A single arginine, carried on a strand, supplies the only positively charged side chain at an otherwise acidic, polar and hydrophobic site on an antibiotic biosynthesis monooxygenase from Rhodospirillales. The binder is a 65-residue helical miniprotein. Its complexes and their outcomes all come from computation, and none has been measured.

Target sequence: MFVIVAEFLIKPEKIADFHKVIGKQAEASVAEEAGCLQFDVVQSEENPAAFILYEVYANAAAFDEDHITIPRFEKFLAEANTMVAEDPLVRRMTRIFANAE

Starting binder: SPVDFYREALKIIKEENKPKEELKKLVKELVEKYIKENPDLDDAEYAVLRFLHRQALAVVDEKFQ

A model of the two together, with the target as the first chain:
Amino acid sequence: MFVIVAEFLIKPEKIADFHKVIGKQAEASVAEEAGCLQFDVVQSEENPAAFILYEVYANAAAFDEDHITIPRFEKFLAEANTMVAEDPLVRRMTRIFANAE
Amino acid sequence: SPVDFYREALKIIKEENKPKEELKKLVKELVEKYIKENPDLDDAEYAVLRFLHRQALAVVDEKFQ
Repeated sequence: MFVIVAEFLIKPEKIADFHKVIGKQAEASVAEEAGCLQFDVVQSEENPAAFILYEVYANAAAFDEDHITIPRFEKFLAEANTMVAEDPLVRRMTRIFANAE
Repeated sequence: SPVDFYREALKIIKEENKPKEELKKLVKELVEKYIKENPDLDDAEYAVLRFLHRQALAVVDEKFQ
């Protein structure tokens, strides 16, 4: 399975707004995109402005040809652009192991 | 929209049989063409375009892994 790990650093005054924006994006991604299998959002305990998104896709095309090309994603990025302290870092990965659930 | 750039970039990366650095150059030329053809891009549109350009470059790298 194809995995995206995205690192967001948010302006301190925008953290509450980002919670709402990323929560909607995470929920909608799993609900509306057949190829988006999991979308977890974590916030650093040491730095509340630091977030990591753990996104699982059926394959790279589910991310490249679907998730990041739909209008909802463009709107999400446009909104997040007003909130981030720097450009997000995106890491492209393969999930090589997962426990059965 | 910047998605048009990205779809074209993915097509070129998939279909062209060229060296890694030449594909990166073509992707960069597509971004530059998009900016030239869309002189009124706002900050949000630039951010989306910048994000998609980075993803296209990552797809080039993956092709040559």

The binder's first helix lies against the target's helical residues Asp64, Ile68, Thr69 and Glu74. Its third helix sets Phe51 among the target's Ile68, Phe73, Leu77 and Val90, and forms salt bridges from Arg50 and Arg54 to the loop residue Asp87, and from Glu62 to the strand residue Arg92. All mutations are made in the binder.

With Lys14 to Arg and Leu52 to Tyr, the binder is predicted to bind more tightly, and this variant becomes the running best. Leu52, on the third helix, only rests against the target's Ile68. Tyrosine keeps that contact, reaches Glu74, and hydrogen bonds to both Glu74 and the Ile68 backbone. Arg14, on the first helix, merely grazes the target's Glu65, so the tyrosine is the likelier contributor, though the two are not separated.

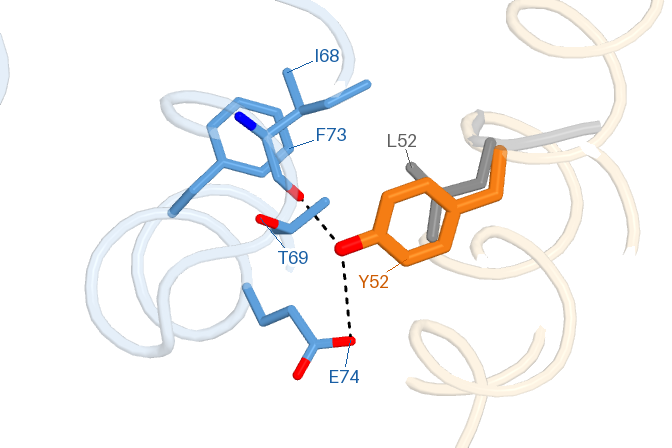
Leu52 to Tyr, with the old side chain in gray, the new one in orange, and the target's Ile68, Thr69, Phe73 and Glu74 in blue. These views use one predicted model apiece and draw its polar contacts as dashes; the discussion ignores those that don't recur across predictions.

For Tyr6 to His with Tyr46 to Lys, the predicted outcome is a gain of affinity, and both are carried forward. The smaller His6 retains a hydrogen bond to the target's Asp64 backbone and contact with Ile68, but gives up the Asp64 side chain and Thr69. Position 46 has no steady partner before or after. Elsewhere, the binder's Phe51 regains a contact with Val90 and its Gln55 hydrogen bonds to Arg92, suggesting that the helices settle differently.

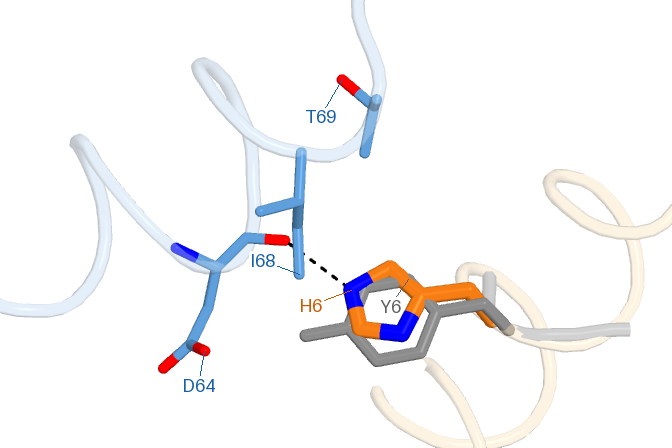
Tyr6 to His beside the target's Asp64, Ile68 and Thr69.

Ala47 to Tyr and Gln55 to Asp together undermine the modelled interaction and are discarded. On the third helix, Tyr47 extends beyond the target's Asn81 to Leu77, Val84 and Pro88. Asp55 turns the hydrogen bond with Arg92 into a salt bridge, but loses Phe63 and brings negative charge close to Asp64, which may outweigh the added contacts.

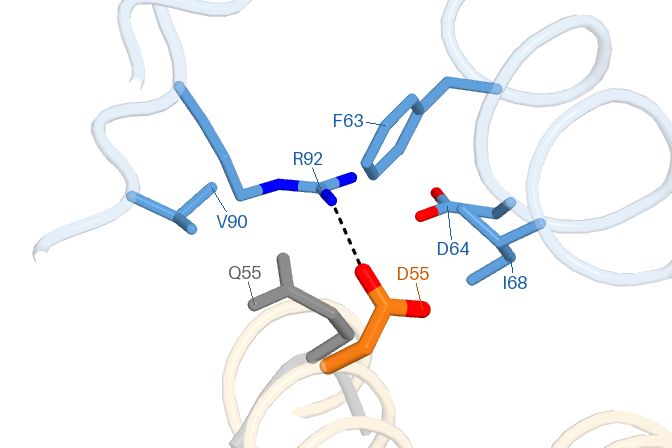
Gln55 to Asp among the target's Phe63, Asp64, Ile68, Val90 and Arg92.

Given Val48 to Tyr and Gln55 to Trp, the binder is expected to bind far less readily, and neither is kept. Tyr48 adds the target's Ala78 and a hydrogen bond to the Glu74 backbone, while Trp55 spreads from Phe63 and Ile68 to Ile4, Asp64, Val90 and Arg92. The binder's Phe51 loses Val90, however, and two large rings may keep the third helix from seating properly.

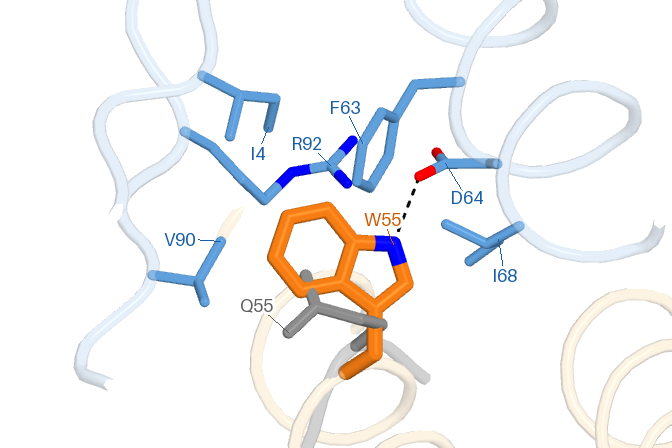
Gln55 to Trp with the target's Ile4, Phe63, Asp64, Ile68, Val90 and Arg92.

With Glu62 to Lys, predicted binding goes down, so glutamate stays. Near the end of the third helix, Glu62 pairs with the target's Arg92 despite lying close to Asp64. Lysine finds no steady partner, and the lost salt bridge is the probable cost.

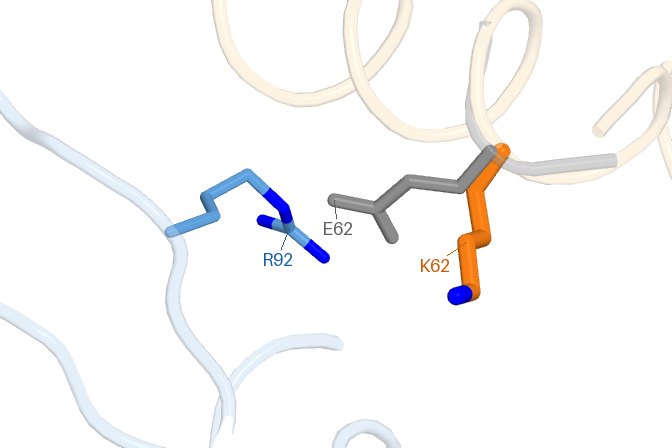
Glu62 to Lys near the target's Arg92.

Ala47 to Asn and Val59 to Lys make the binder bind worse in the model and are dropped. Asn47 touches the target's Asn81 just as alanine does. Val59 only brushes Asp64 and Arg92, whereas lysine bridges to the former and approaches the like charge of the latter. This echoes Asp55: a charge that attracts one of these target residues risks repelling the other.

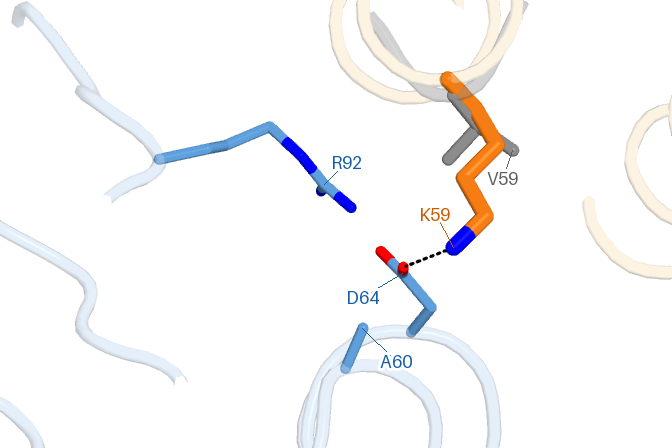
Val59 to Lys beside the target's Ala60, Asp64 and Arg92.

After His6 to Lys, the binder is predicted to hold the target more loosely, and histidine remains. Lysine preserves the contacts with the target's Asp64 backbone and Ile68 and adds Thr69, so local contacts do not explain the decline. The binder's Phi-free third helix does shift in one respect, as Phe51 loses Val90.

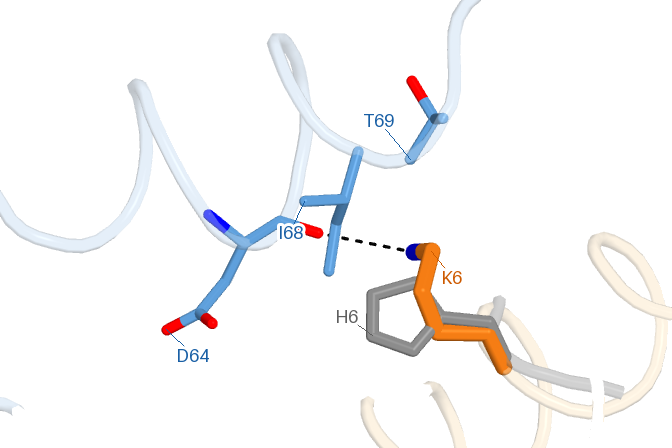
His6 to Lys against the target's Asp64, Ile68 and Thr69.

For Tyr52 to Ser with Arg54 to His, the prediction is a large loss of affinity, and the running best stands. Neither shorter side chain holds a steady contact. The tyrosine's packing and hydrogen bonds at the target's Ile68 and Glu74 vanish along with the arginine's salt bridge to Asp87, so the cost cannot be apportioned.

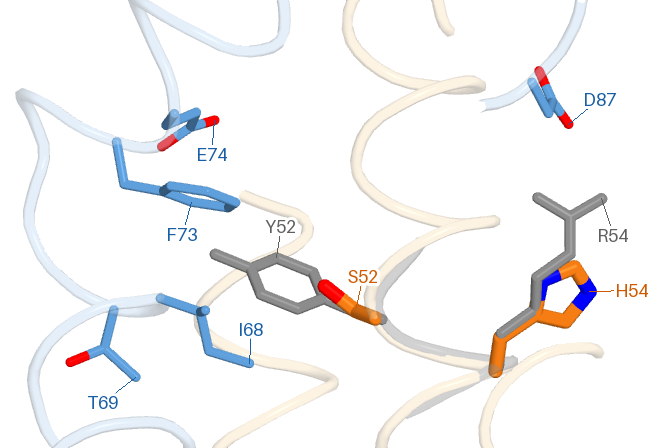
Tyr52 to Ser and Arg54 to His with the target's Ile68, Thr69, Phe73, Glu74 and Asp87.

Through Ala44 to Val and Ala47 to Glu, the computed interaction is weakened, and both are set aside. Val44, early in the third helix, adds the target's Glu74 to its contact with Ala78. Glu47 still meets Asn81 but places its charge near Asp87. Either bulk or repulsion could be responsible, and the binder's Phe51 and Gln55 also lose Val90 and Arg92, respectively.

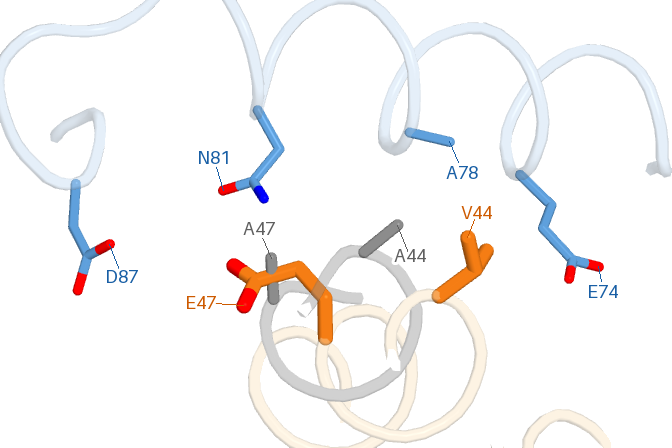
Ala44 to Val and Ala47 to Glu facing the target's Glu74, Ala78, Asn81 and Asp87.

Carrying Arg7 to Tyr, the binder is expected to bind much as before, and arginine is retained. On the first helix, the ring rests on the target's Thr69, which arginine only skims, but this contact apparently adds little.

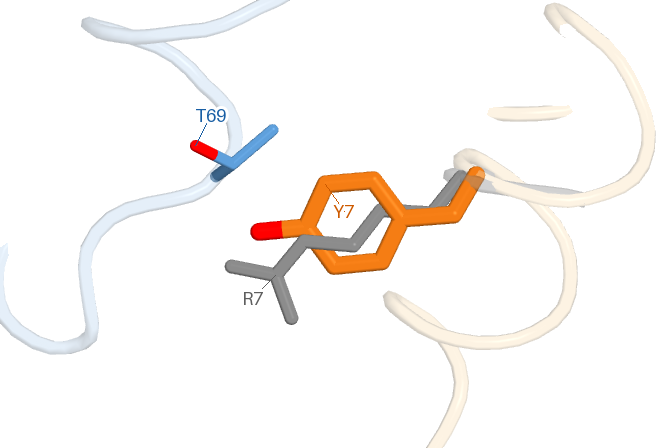
Arg7 to Tyr beside the target's Thr69.

With Arg50 to His and Gln55 to Leu, predicted binding falls sharply, and neither is adopted. His50 offers the target's Asp87 a hydrogen bond in place of a salt bridge, and the binder's Arg54 loses its bridge too. Leu55 stays against Phe63 and Ile68 but cannot hydrogen bond to Arg92. A new bridge from the binder's Arg14 to Glu65 evidently fails to compensate.

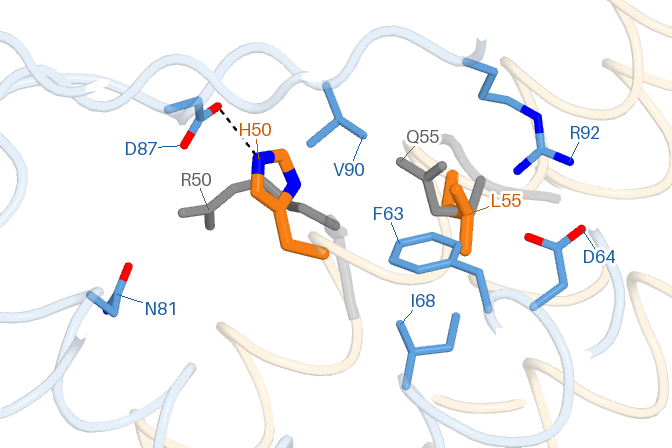
Arg50 to His and Gln55 to Leu with the target's Phe63, Asp64, Ile68, Asn81, Asp87, Val90 and Arg92.

Ala44 to Gly makes the binder bind better in the model, giving a new running best. Glycine relinquishes most of the contact with the target's Ala78, while the backbone of the binder's neighboring Asp43 gains a hydrogen bond to Asn81. Removing the methyl group plausibly lets this end of the helix approach more closely.

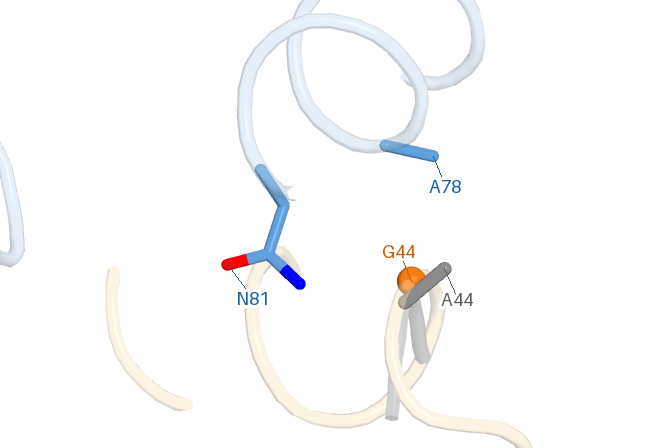
Ala44 to Gly opposite the target's Ala78 and Asn81.

With Arg54 to Phe and Glu62 to Val, the predicted hold is looser, and the pair is rejected. The uncharged replacements scarcely reach the target's Asp87 and Arg92, removing both salt bridges, and the binder's Asp43 loses its bond to Asn81. Hydrophobic groups seem poor partners for these charges.

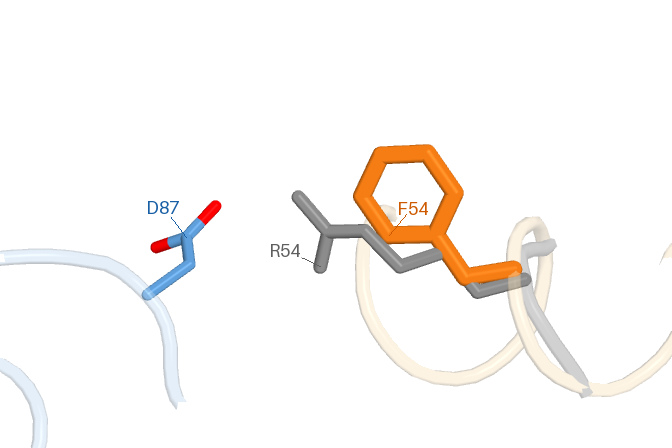
Arg54 to Phe near the target's Asp87.

For Tyr52 to Phe with Gln55 to Arg, the computed outcome is a large loss of affinity, leaving the running best in place. Lacking the hydroxyl, Phe52 rests on the target's Ile68 but loses Glu74 and both hydrogen bonds. Arg55 bridges to Asp64 while confronting Arg92, which glutamine hydrogen bonds to. Both mutations may contribute.

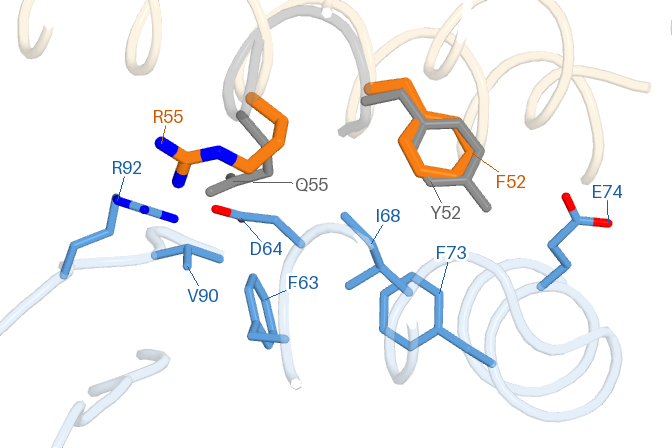
Tyr52 to Phe and Gln55 to Arg among the target's Phe63, Asp64, Ile68, Phe73, Glu74, Val90 and Arg92.

Arg7 to Tyr, now on the Gly44 background, leaves the modelled interaction essentially undisturbed and is not kept. Again, firmer contact with the target's Thr69 brings no evident benefit.

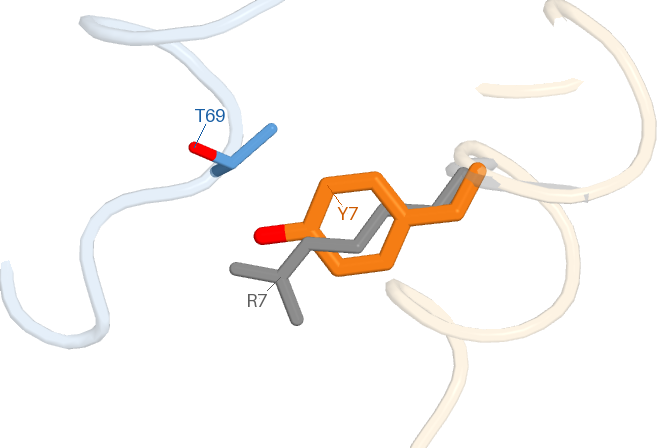
Arg7 to Tyr and the target's Thr69.

Bearing Ser1 to Arg and Gln55 to Val, the binder is expected to bind about as readily as the running best, which is retained. At the amino terminus, arginine loses serine's faint contact with the target's Glu74. Val55 exchanges Phe63 and the Arg92 hydrogen bond for Ile68, while the binder's Phe51 picks up Phe63. That hydrogen bond therefore appears dispensable.

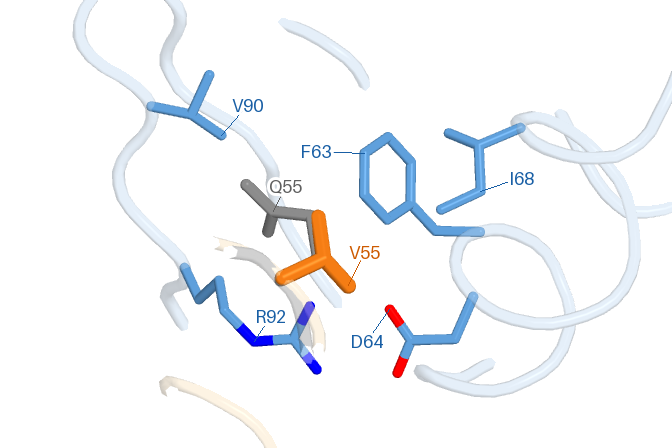
Gln55 to Val among the target's Phe63, Asp64, Ile68, Val90 and Arg92.

The best design overall combines Tyr6 to His, Lys14 to Arg, Ala44 to Gly, Tyr46 to Lys and Leu52 to Tyr. It is predicted to bind far better than the starting design, through a confidently modelled interface.

Final binder: SPVDFHREALKIIREENKPKEELKKLVKELVEKYIKENPDLDDGEKAVLRFYHRQALAVVDEKFQ

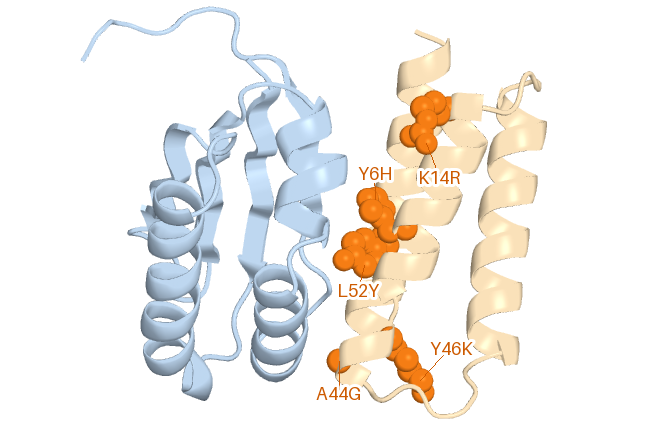
The final complex, with the target in pale blue, the binder in pale orange, and side chains that differ from the start as orange spheres.

For this target, the predictions favor a binder with an aromatic core contact flanked by matched charges. The binder's Phe51, never varied, and Val48 cover the hydrophobic patch, while Tyr52 supplies a ring for the target's Ile68 and a hydroxyl for Glu74 and the nearby backbone. Arginines at binder positions 50 and 54 suit the target's Asp87, and glutamate at 62 suits Arg92. Histidine is preferred to lysine at 6, glycine is favored at 44, and 55 accommodates glutamine or valine. The predictions discourage broken salt bridges, charges at binder positions 55 or 59 between the target's Asp64 and Arg92, and added bulk at 44, 47, 48 or 55, although most of these were tested only in pairs.